# Side-chain chemistry at an antibody interface with an HPt domain

A helical protein surface that mixes small nonpolar side chains with hydroxyls and charges poses a double problem: a binder must cover the nonpolar patches while finding partners for the polar groups it takes out of water. The site considered here, formed by helices and adjoining loops, belongs to an HPt domain-containing protein from Paracoccaceae, and the binder is an antibody Fv. All structures and effects on binding are computed, not measured.

Target sequence: MNDLSPRGAVLADHPLAPAERLFRKLAGERLDILSTAWVRLESGRQVPEALVEIRSVAHKIAGTAASLGHSALGWHATEVERLCDEGSGRQELQRALRPLISGLADLVED

Starting Fv: VH: QVQLVQSGAEVKKPGASVKVSCKAFGYTFTEYFMHWVRQAPGQGLEWVGWINPNSGKTNYAQKFQGRVTMTRDTSISTAYMELSRLRSDDTAVYYCARSLVPPTGFNIWGQGTMVTVSS VL: DIQMTQSPSSVSASVGDRVTIACRASESVGDLVNWYQQRPGKAPQLLIYAADILKSGVPSRFSGSGSGTDFTLTINSLQPEDFATYYCQQNTVRSSTFGGGTKLEIK

Folding the sequences together gives this model.
């Protein structure tokens, strides 16, 4: 039986606990990257760089989040990555980014 | 149309607690972050923290950690800030303010709630 | 904590003047800086977010610039309604810090 909880925390002795703790620690950095990229999309400046950063962060979260007990984040990240790969417009991408950003904010430690 | 309406002024003694409310109108309450900011008389703005109304997750400025509690009731679109162990230098106007995501800024502010702490 | 040092603390100017207000972060904050106007007795109002994006409805005489650690707010051709206090703010999801404010007074 998987000891992972719906809020993404793992029990301390679970084999995935070190990876889940790292995932939560990286949430702040990833949030800063996505927030900066959001600004770039909004201003129309450095948009190709912003799309690369958004896709890179989304790809990493999509590849790991579900197995670490963060399935909702994984789903949101997969949607963001798909929109990047499809060349979707700014407004559609920002709409998908919002729940990903909100979920990452919930993981930031006080 | 979109607005934040705060509870009325409070007068408290040192050592008491105060709970300020902030009711949201004209938008989906759970889709935005709610921040609290205070301003002592004649002074600048000081961020207290945020709550994500969708999850209830909070993040407090270090200065207020251990004395502030932010909550919300999504059924009435209302956020709350409670500050305990009040002292005279907590006298300030307390604002709630909304942001969509970080860097969009605090685009809607409540009218402010004066909290006076005096012996 | 990130410190936001705002200068000058006050400025005296005339209608029609150009005013520049500076804000410096103690460490790089990228573009995550906002600017607010506060008139006496009122709540602050957002003018600029993300360093240089005007909020909808803000007059084009306001502009913002900067990235990293150094940011400016410029008001071209001051109007009577622009005499107020201005605040910069760094704002990440983890934390937020306001500058000390700049009071803009009529000369």
């Amino acid at each position: 039986m998987n000891d992972l909880s719906p809020r993404g925390a793992v029990l301390a002795d679970h084999p995935l606990a070190p990876a889940e703790r790292l995932f939560r620690k990286l949430a702040g950095e990833r949030l800063d990257i996505l927030s900066t990229a959001w600004v770039r999309l909004e201003s129309g400046r450095q948009v190709p760089e912003a799309l690369v950063e958004i896709r890179s962060v989304a790809h990493k979260i999509a590849g790991t989040a579900a197995s670490l007990g963060h399935s909702a984040l994984g789903w949101h990240a997969t949607e963001v990555e798909r929109l990047c790969d499809e060349g979707s417009g700014r407004q559609e991408l920002q709409r998908a980014l919002r729940p990903l950003i909100s979920g990452l904010a919930d993981l930031v430690e006080d | 149309q979109v607005q934040l309406v705060q509870s009325g002024a409070e007068v408290k003694k040192p050592g008491a607690s105060v709970k300020v409310s902030c009711k949201a109108f004209g938008y989906t309450f759970t889709e935005y972050f709610m921040h609290w900011v205070r301003q002592a008389p004649g002074q600048g703005l000081e961020w207290v923290g945020w709550i994500n109304p969708n999850s209830g997750k909070t993040n407090y400025a270090q200065k207020f950690q251990g004395r502030v509690t932010m909550t919300r009731d999504t059924s009435i679109s209302t956020a709350y800030m409670e500050l305990s162990r009040l002292r005279s230098d907590d006298t300030a106007v307390y604002y709630c303010a909304r942001s969509l995501v970080p860097p969009t800024g605090f685009n809607i502010w409540g009218q402010g709630t004066m909290v006076t702490v005096s012996s | 904590d990130i410190q936001m040092t705002q200068s000058p603390s006050s400025v005296s100017a005339s209608v029609g003047d150009r005013v520049t207000i500076a804000c410096r972060a103690s460490e790089s904050v990228g573009d995550l800086v906002n600017w607010y106007q506060q008139r006496p007795g009122k709540a602050p109002q957002l003018l600029i977010y993300a360093a240089d994006i005007l909020k909808s409805g803000v007059p084009s005489r306001f502009s913002g610039s900067g990235s990293g650690t150094d940011f400016t707010l410029t008001i071209n051709s001051l109007q009577p309604e622009d005499f107020a206090t201005y605040y910069c703010q760094q704002n990440t999801v983890r934390s937020s810090t306001f500058g000390g404010g700049t009071k803009l007074e009529i000369k």

Binder residues carry the prefix H: (heavy chain) or L: (light chain), target residues have none, and numbering is sequential along each chain. Each mutant is made from and compared with the working design, the best so far, which changes only when a mutant ranks higher.

## CDR-L3, CDR-H2 and their surroundings

L:R94H, in CDR-L3, ranks about level with the starting design. The arginine rests against Val108, whereas histidine only grazes Gly28, Val108 and Glu109, and neighbouring L:Val93 loses contact with Ala105. This packing appears to contribute little.

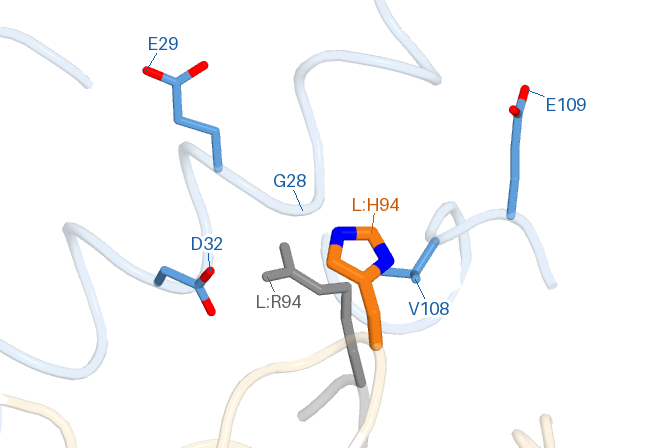
L:R94H, with the old side chain in gray, the new in orange, and target residues Gly28, Glu29, Asp32, Val108 and Glu109 in blue. Dashes in these pictures mark polar contacts in a single prediction; a bond that most other predictions lack is treated as absent in the text.

H:S55N, in CDR-H2, brings a large predicted loss. The serine hydrogen-bonds to Asp106, but the mutant cannot be placed reliably on the target, so its contacts are unknown. Asparagine can also donate hydrogen bonds, which suggests that serine's size or geometry matters beyond its polarity.

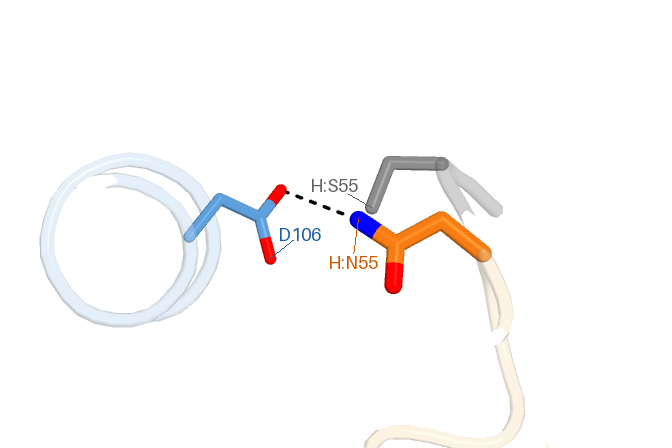
H:S55N beside target Asp106.

H:F106E/L:L32Q leaves the ranking essentially unchanged. Neither side chain at H:106, in CDR-H3, steadily touches the target, and L:32, in CDR-L1, shifts its faint contacts from Thr36 and Val39 to Asp32 and Thr36. A new hydrogen bond from L:Arg94 to the Glu109 backbone may offset packing lost at Arg98 and Val39.

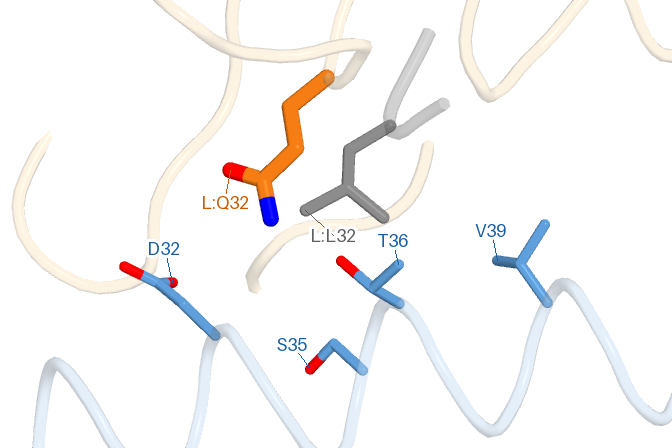
L:L32Q with target Asp32, Ser35, Thr36 and Val39.

H:W50Y/H:S55I is predicted to weaken binding greatly. It replaces both the CDR-H2 tryptophan lying against Ala105 and the hydroxyl bonded to Asp106, and no dependable model of the complex results. The effects cannot be separated, although another poor outcome without H:Ser55 fits a need for a small donor there.

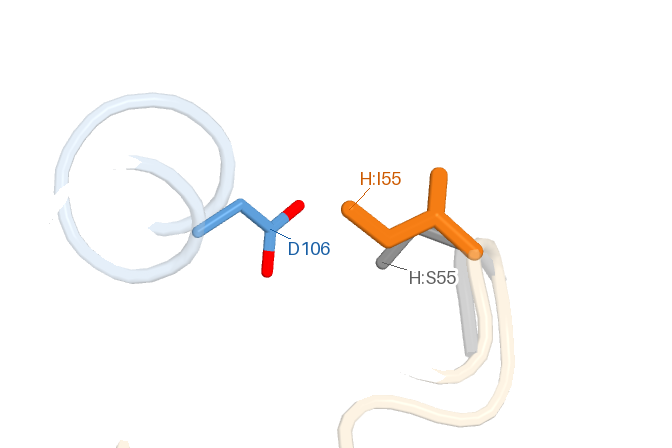
H:S55I beside target Asp106.

H:E31M/L:R94S ranks lower. Methionine keeps the CDR-H1 backbone hydrogen bond to Arg98, while serine scarcely reaches Val108 and L:Val93 leaves Ala105. Similar packing losses are tolerated in L:R94H, so removing a negative charge near Arg98 may be the cause, though neither substitution is tested alone.

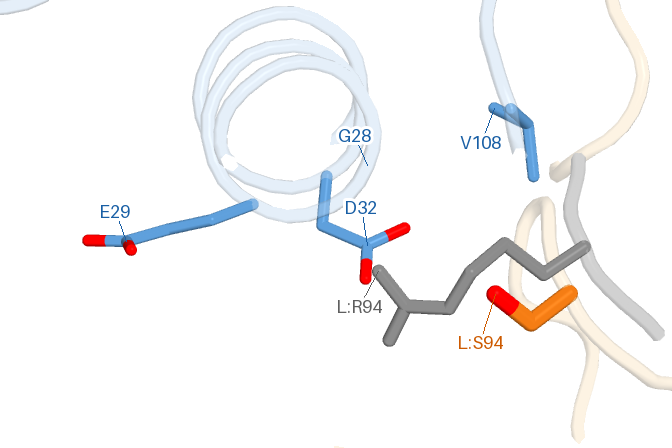
L:R94S with target Gly28, Glu29, Asp32 and Val108.

H:N59R gives a predicted gain and enters the working design. Where the CDR-H2 asparagine only brushes Asp110, arginine forms a salt bridge with it and hydrogen-bonds to the backbone of Val108 and Glu109. A long, positive side chain seems to suit this acidic end of the target, even though H:Lys57 gives up its own bond to Val108.

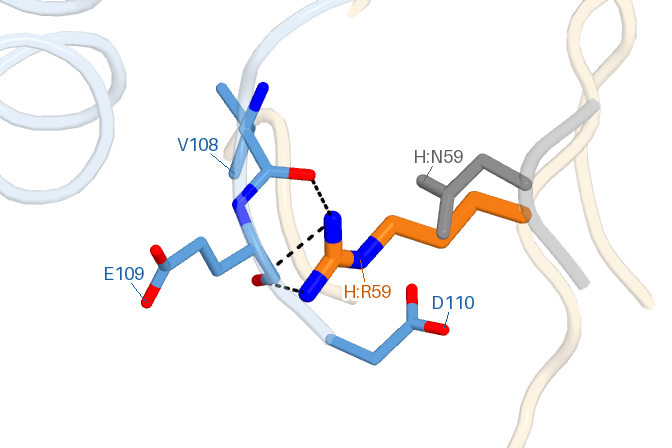
H:N59R with target Val108, Glu109 and Asp110.

## The helical face and its flanking loops

H:L100S/L:D31L produces no clear predicted change. In CDR-H3, leucine's packing against Trp38 gives way to a backbone hydrogen bond with Arg98, and H:Val101 takes over the Trp38 contact. In CDR-L1, the salt bridge to Arg40 disappears. Either that bridge is dispensable here or the new contacts compensate.

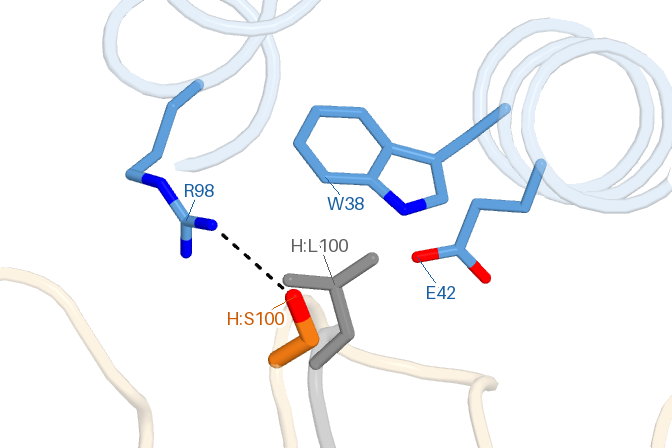
H:L100S with target Trp38, Glu42 and Arg98.

L:I53Y, in CDR-L2, ranks alongside the working design. Isoleucine touches Ser43, while tyrosine hydrogen-bonds to it and also spreads over Val39 and Arg45. The contacts do not explain why this wider footprint earns nothing.

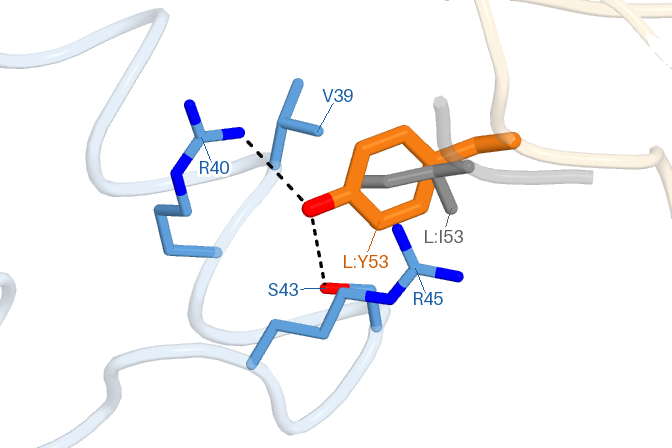
L:I53Y with target Val39, Arg40, Ser43 and Arg45.

At the adjacent position, L:D52Y is predicted to be neutral. Aspartate's salt bridge to Arg45 becomes a hydrogen bond and packing against the same residue. Arginine can pair with either a carboxylate or an aromatic ring, and here the exchange appears even.

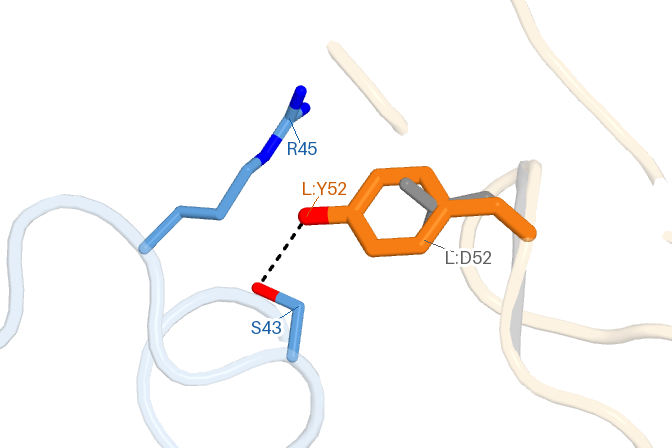
L:D52Y near target Ser43 and Arg45, with the old binder superimposed on the new pose.

With H:R59H/L:Y49M, the ranking again holds steady. Histidine hydrogen-bonds to and lies against Asp110, without arginine's salt bridge or backbone bonds, and methionine loosens the framework contact with Val39. Compensation may come from H:Lys57 regaining its Val108 bond and from new CDR-L3 contacts with Asp32 and Gly28.

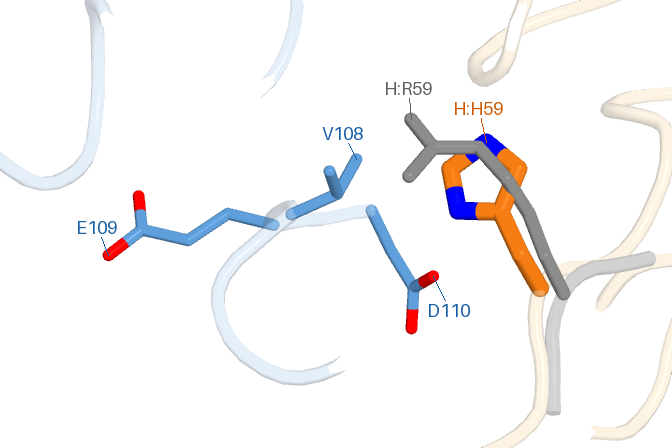
H:R59H with target Val108, Glu109 and Asp110.

H:K57E/H:P103Y ranks far lower. The lysine lies against Asp106 and the CDR-H3 proline against Ser35, but the mutant's placement is too uncertain to assign contacts. Glutamate may be repelled by Asp106, tyrosine may crowd the helix or reshape the loop, or both may contribute.

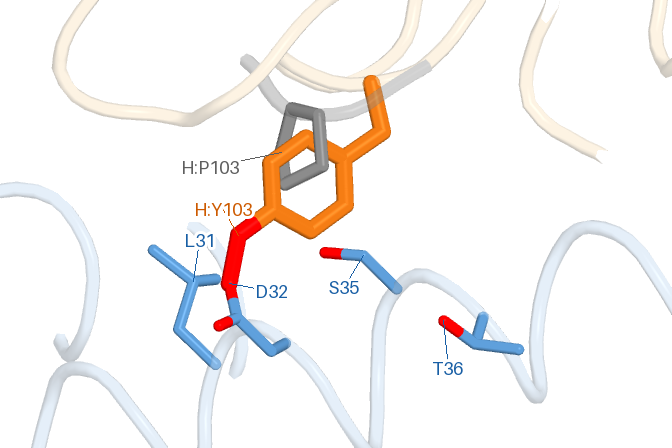
H:P103Y with target Leu31, Asp32, Ser35 and Thr36.

H:W50I/H:V101Y yields neither a predicted gain nor a loss. Isoleucine gives up tryptophan's contact with Ala105, while tyrosine keeps valine's contact with Ile101 and extends to Leu31 and Ala105. H:Glu31 also loses its backbone bond to Arg98. One aromatic side chain plausibly covers surface that the other vacates.

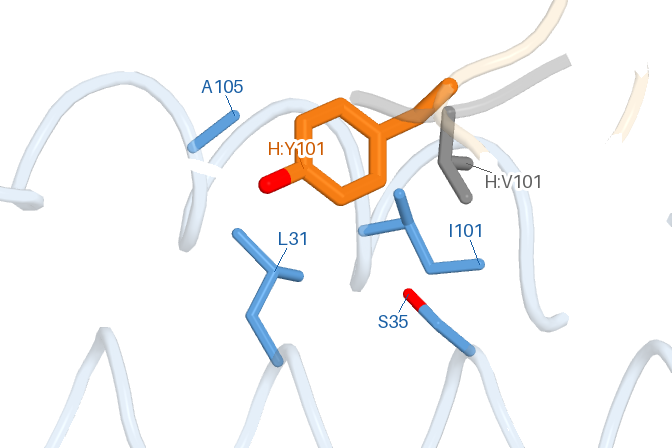
H:V101Y with target Leu31, Ser35, Ile101 and Ala105.

## Around Ser35, Thr36 and Arg98

L:Y49G/L:A50N is predicted to strengthen binding, and both substitutions are carried forward. Glycine removes the framework contact with Val39, but asparagine in CDR-L2 packs there more fully than alanine and hydrogen-bonds to Thr36. Elsewhere, H:Tyr32 bonds to Arg98 and H:Pro103 meets Leu31, while H:Trp50 leaves Ala105. Removing the ring may make room for asparagine, but the credit belongs to the pair.

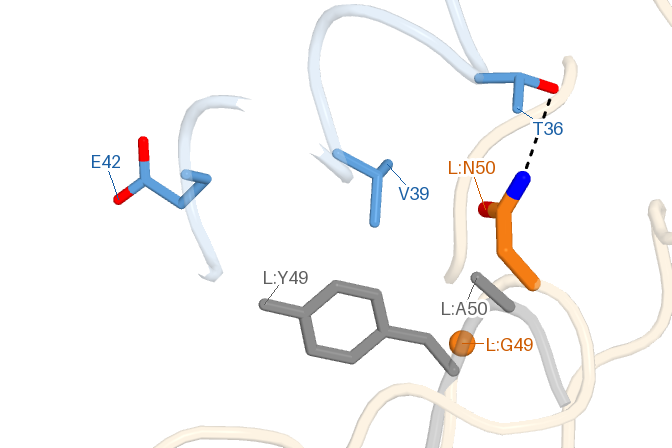
L:Y49G/L:A50N with target Thr36, Val39 and Glu42.

H:R59N/L:D31Y incurs a predicted loss. Asparagine forfeits the Asp110 salt bridge and the Val108 backbone bond. Tyrosine merely skims Arg40, whereas aspartate forms a salt bridge with it and, in this design, a hydrogen bond with Thr36. Losing both sets of polar contacts probably accounts for the result, in unknown shares.

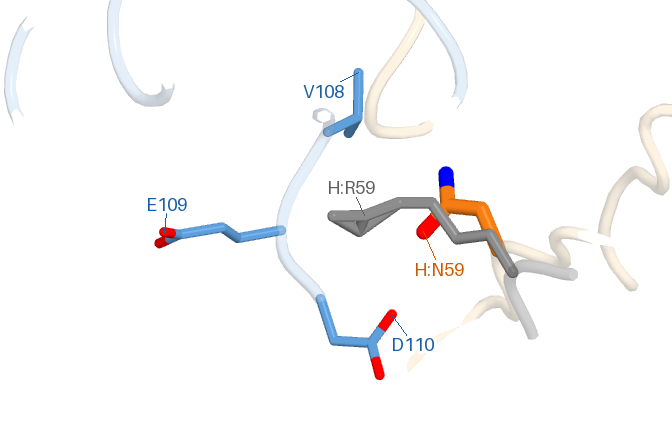
H:R59N with target Val108, Glu109 and Asp110.

H:Y32D, in CDR-H1, ranks lower. Tyrosine's hydrogen bond to Arg98 becomes a salt bridge, and CDR-H3 gains packing at Ser35 and Val39, so the contacts alone do not explain the decline. The cost of desolvating a carboxylate next to H:Glu31 may outweigh the new attraction.

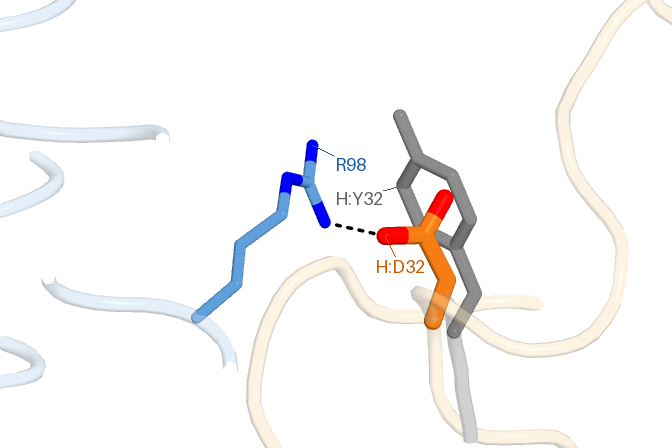
H:Y32D beside target Arg98.

H:R59N/H:V101T ranks higher and becomes the working design. Threonine, similar to valine in shape, keeps the Ile101 contact and adds packing and a hydrogen bond at Ser35. Arginine's bonds are lost, but H:Lys57 again bonds to Val108, H:Trp50 returns to Ala105, and H:Phe33 trades Ser102 for Ile101. Since arginine outranks asparagine in the earlier single substitution, threonine is the likelier source of the gain, although it is not tested alone.

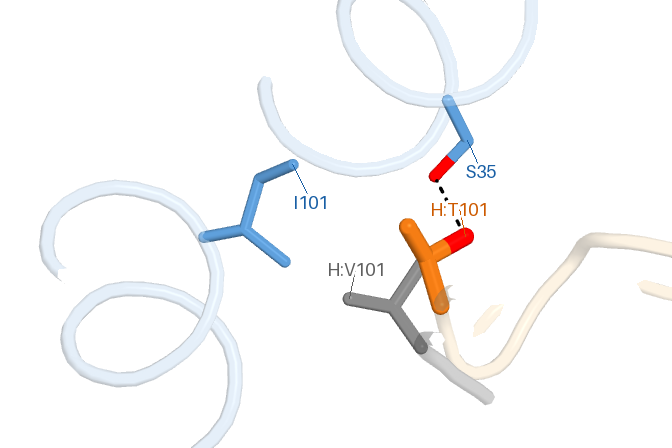
H:V101T with target Ser35 and Ile101.

## The interface as a whole

This last mutant is the best overall, ranking far above the start with a confidently predicted interface. Because H:59 has reverted to asparagine, it differs from the start only by H:V101T/L:Y49G/L:A50N.

Final Fv: VH: QVQLVQSGAEVKKPGASVKVSCKAFGYTFTEYFMHWVRQAPGQGLEWVGWINPNSGKTNYAQKFQGRVTMTRDTSISTAYMELSRLRSDDTAVYYCARSLTPPTGFNIWGQGTMVTVSS VL: DIQMTQSPSSVSASVGDRVTIACRASESVGDLVNWYQQRPGKAPQLLIGNADILKSGVPSRFSGSGSGTDFTLTINSLQPEDFATYYCQQNTVRSSTFGGGTKLEIK

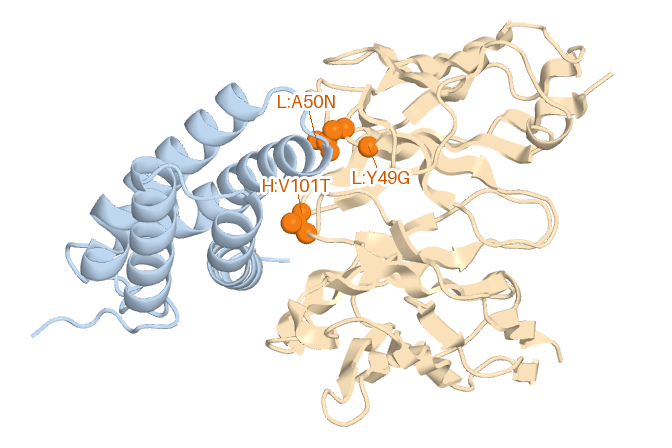
The final complex, with the target in pale blue, the binder in pale orange, and side chains that differ from the start as orange spheres.

The predictions favor compact polar side chains that both pack and hydrogen-bond along the helical face: threonine at H:101 for Ser35 and Ile101, and asparagine at L:50, paired with glycine at L:49, for Thr36 and Val39. Around Asp106 they favor the small donors H:Asn52 and H:Ser55, with positive H:Lys57 alongside. Nonpolar cover comes from H:Phe33 and H:Trp50 over Ala105, H:Leu100 against Trp38, and H:Pro103 against Asp32 and Ser35. The acidic H:Glu31, L:Asp31 and L:Asp52 meet Arg98, Arg40 and Arg45 respectively, although each light-chain bridge can be lost in some mutant without clear cost. Arginine at H:59 helps in one setting but is not required.

The predictions argue against a larger side chain at H:55, aspartate at H:32, and the combinations H:K57E/H:P103Y, H:E31M/L:R94S and H:R59N/L:D31Y. Added aromatic bulk at L:52 or L:53 brings no predicted benefit, so well-placed polar groups appear to serve this site better than a wider footprint.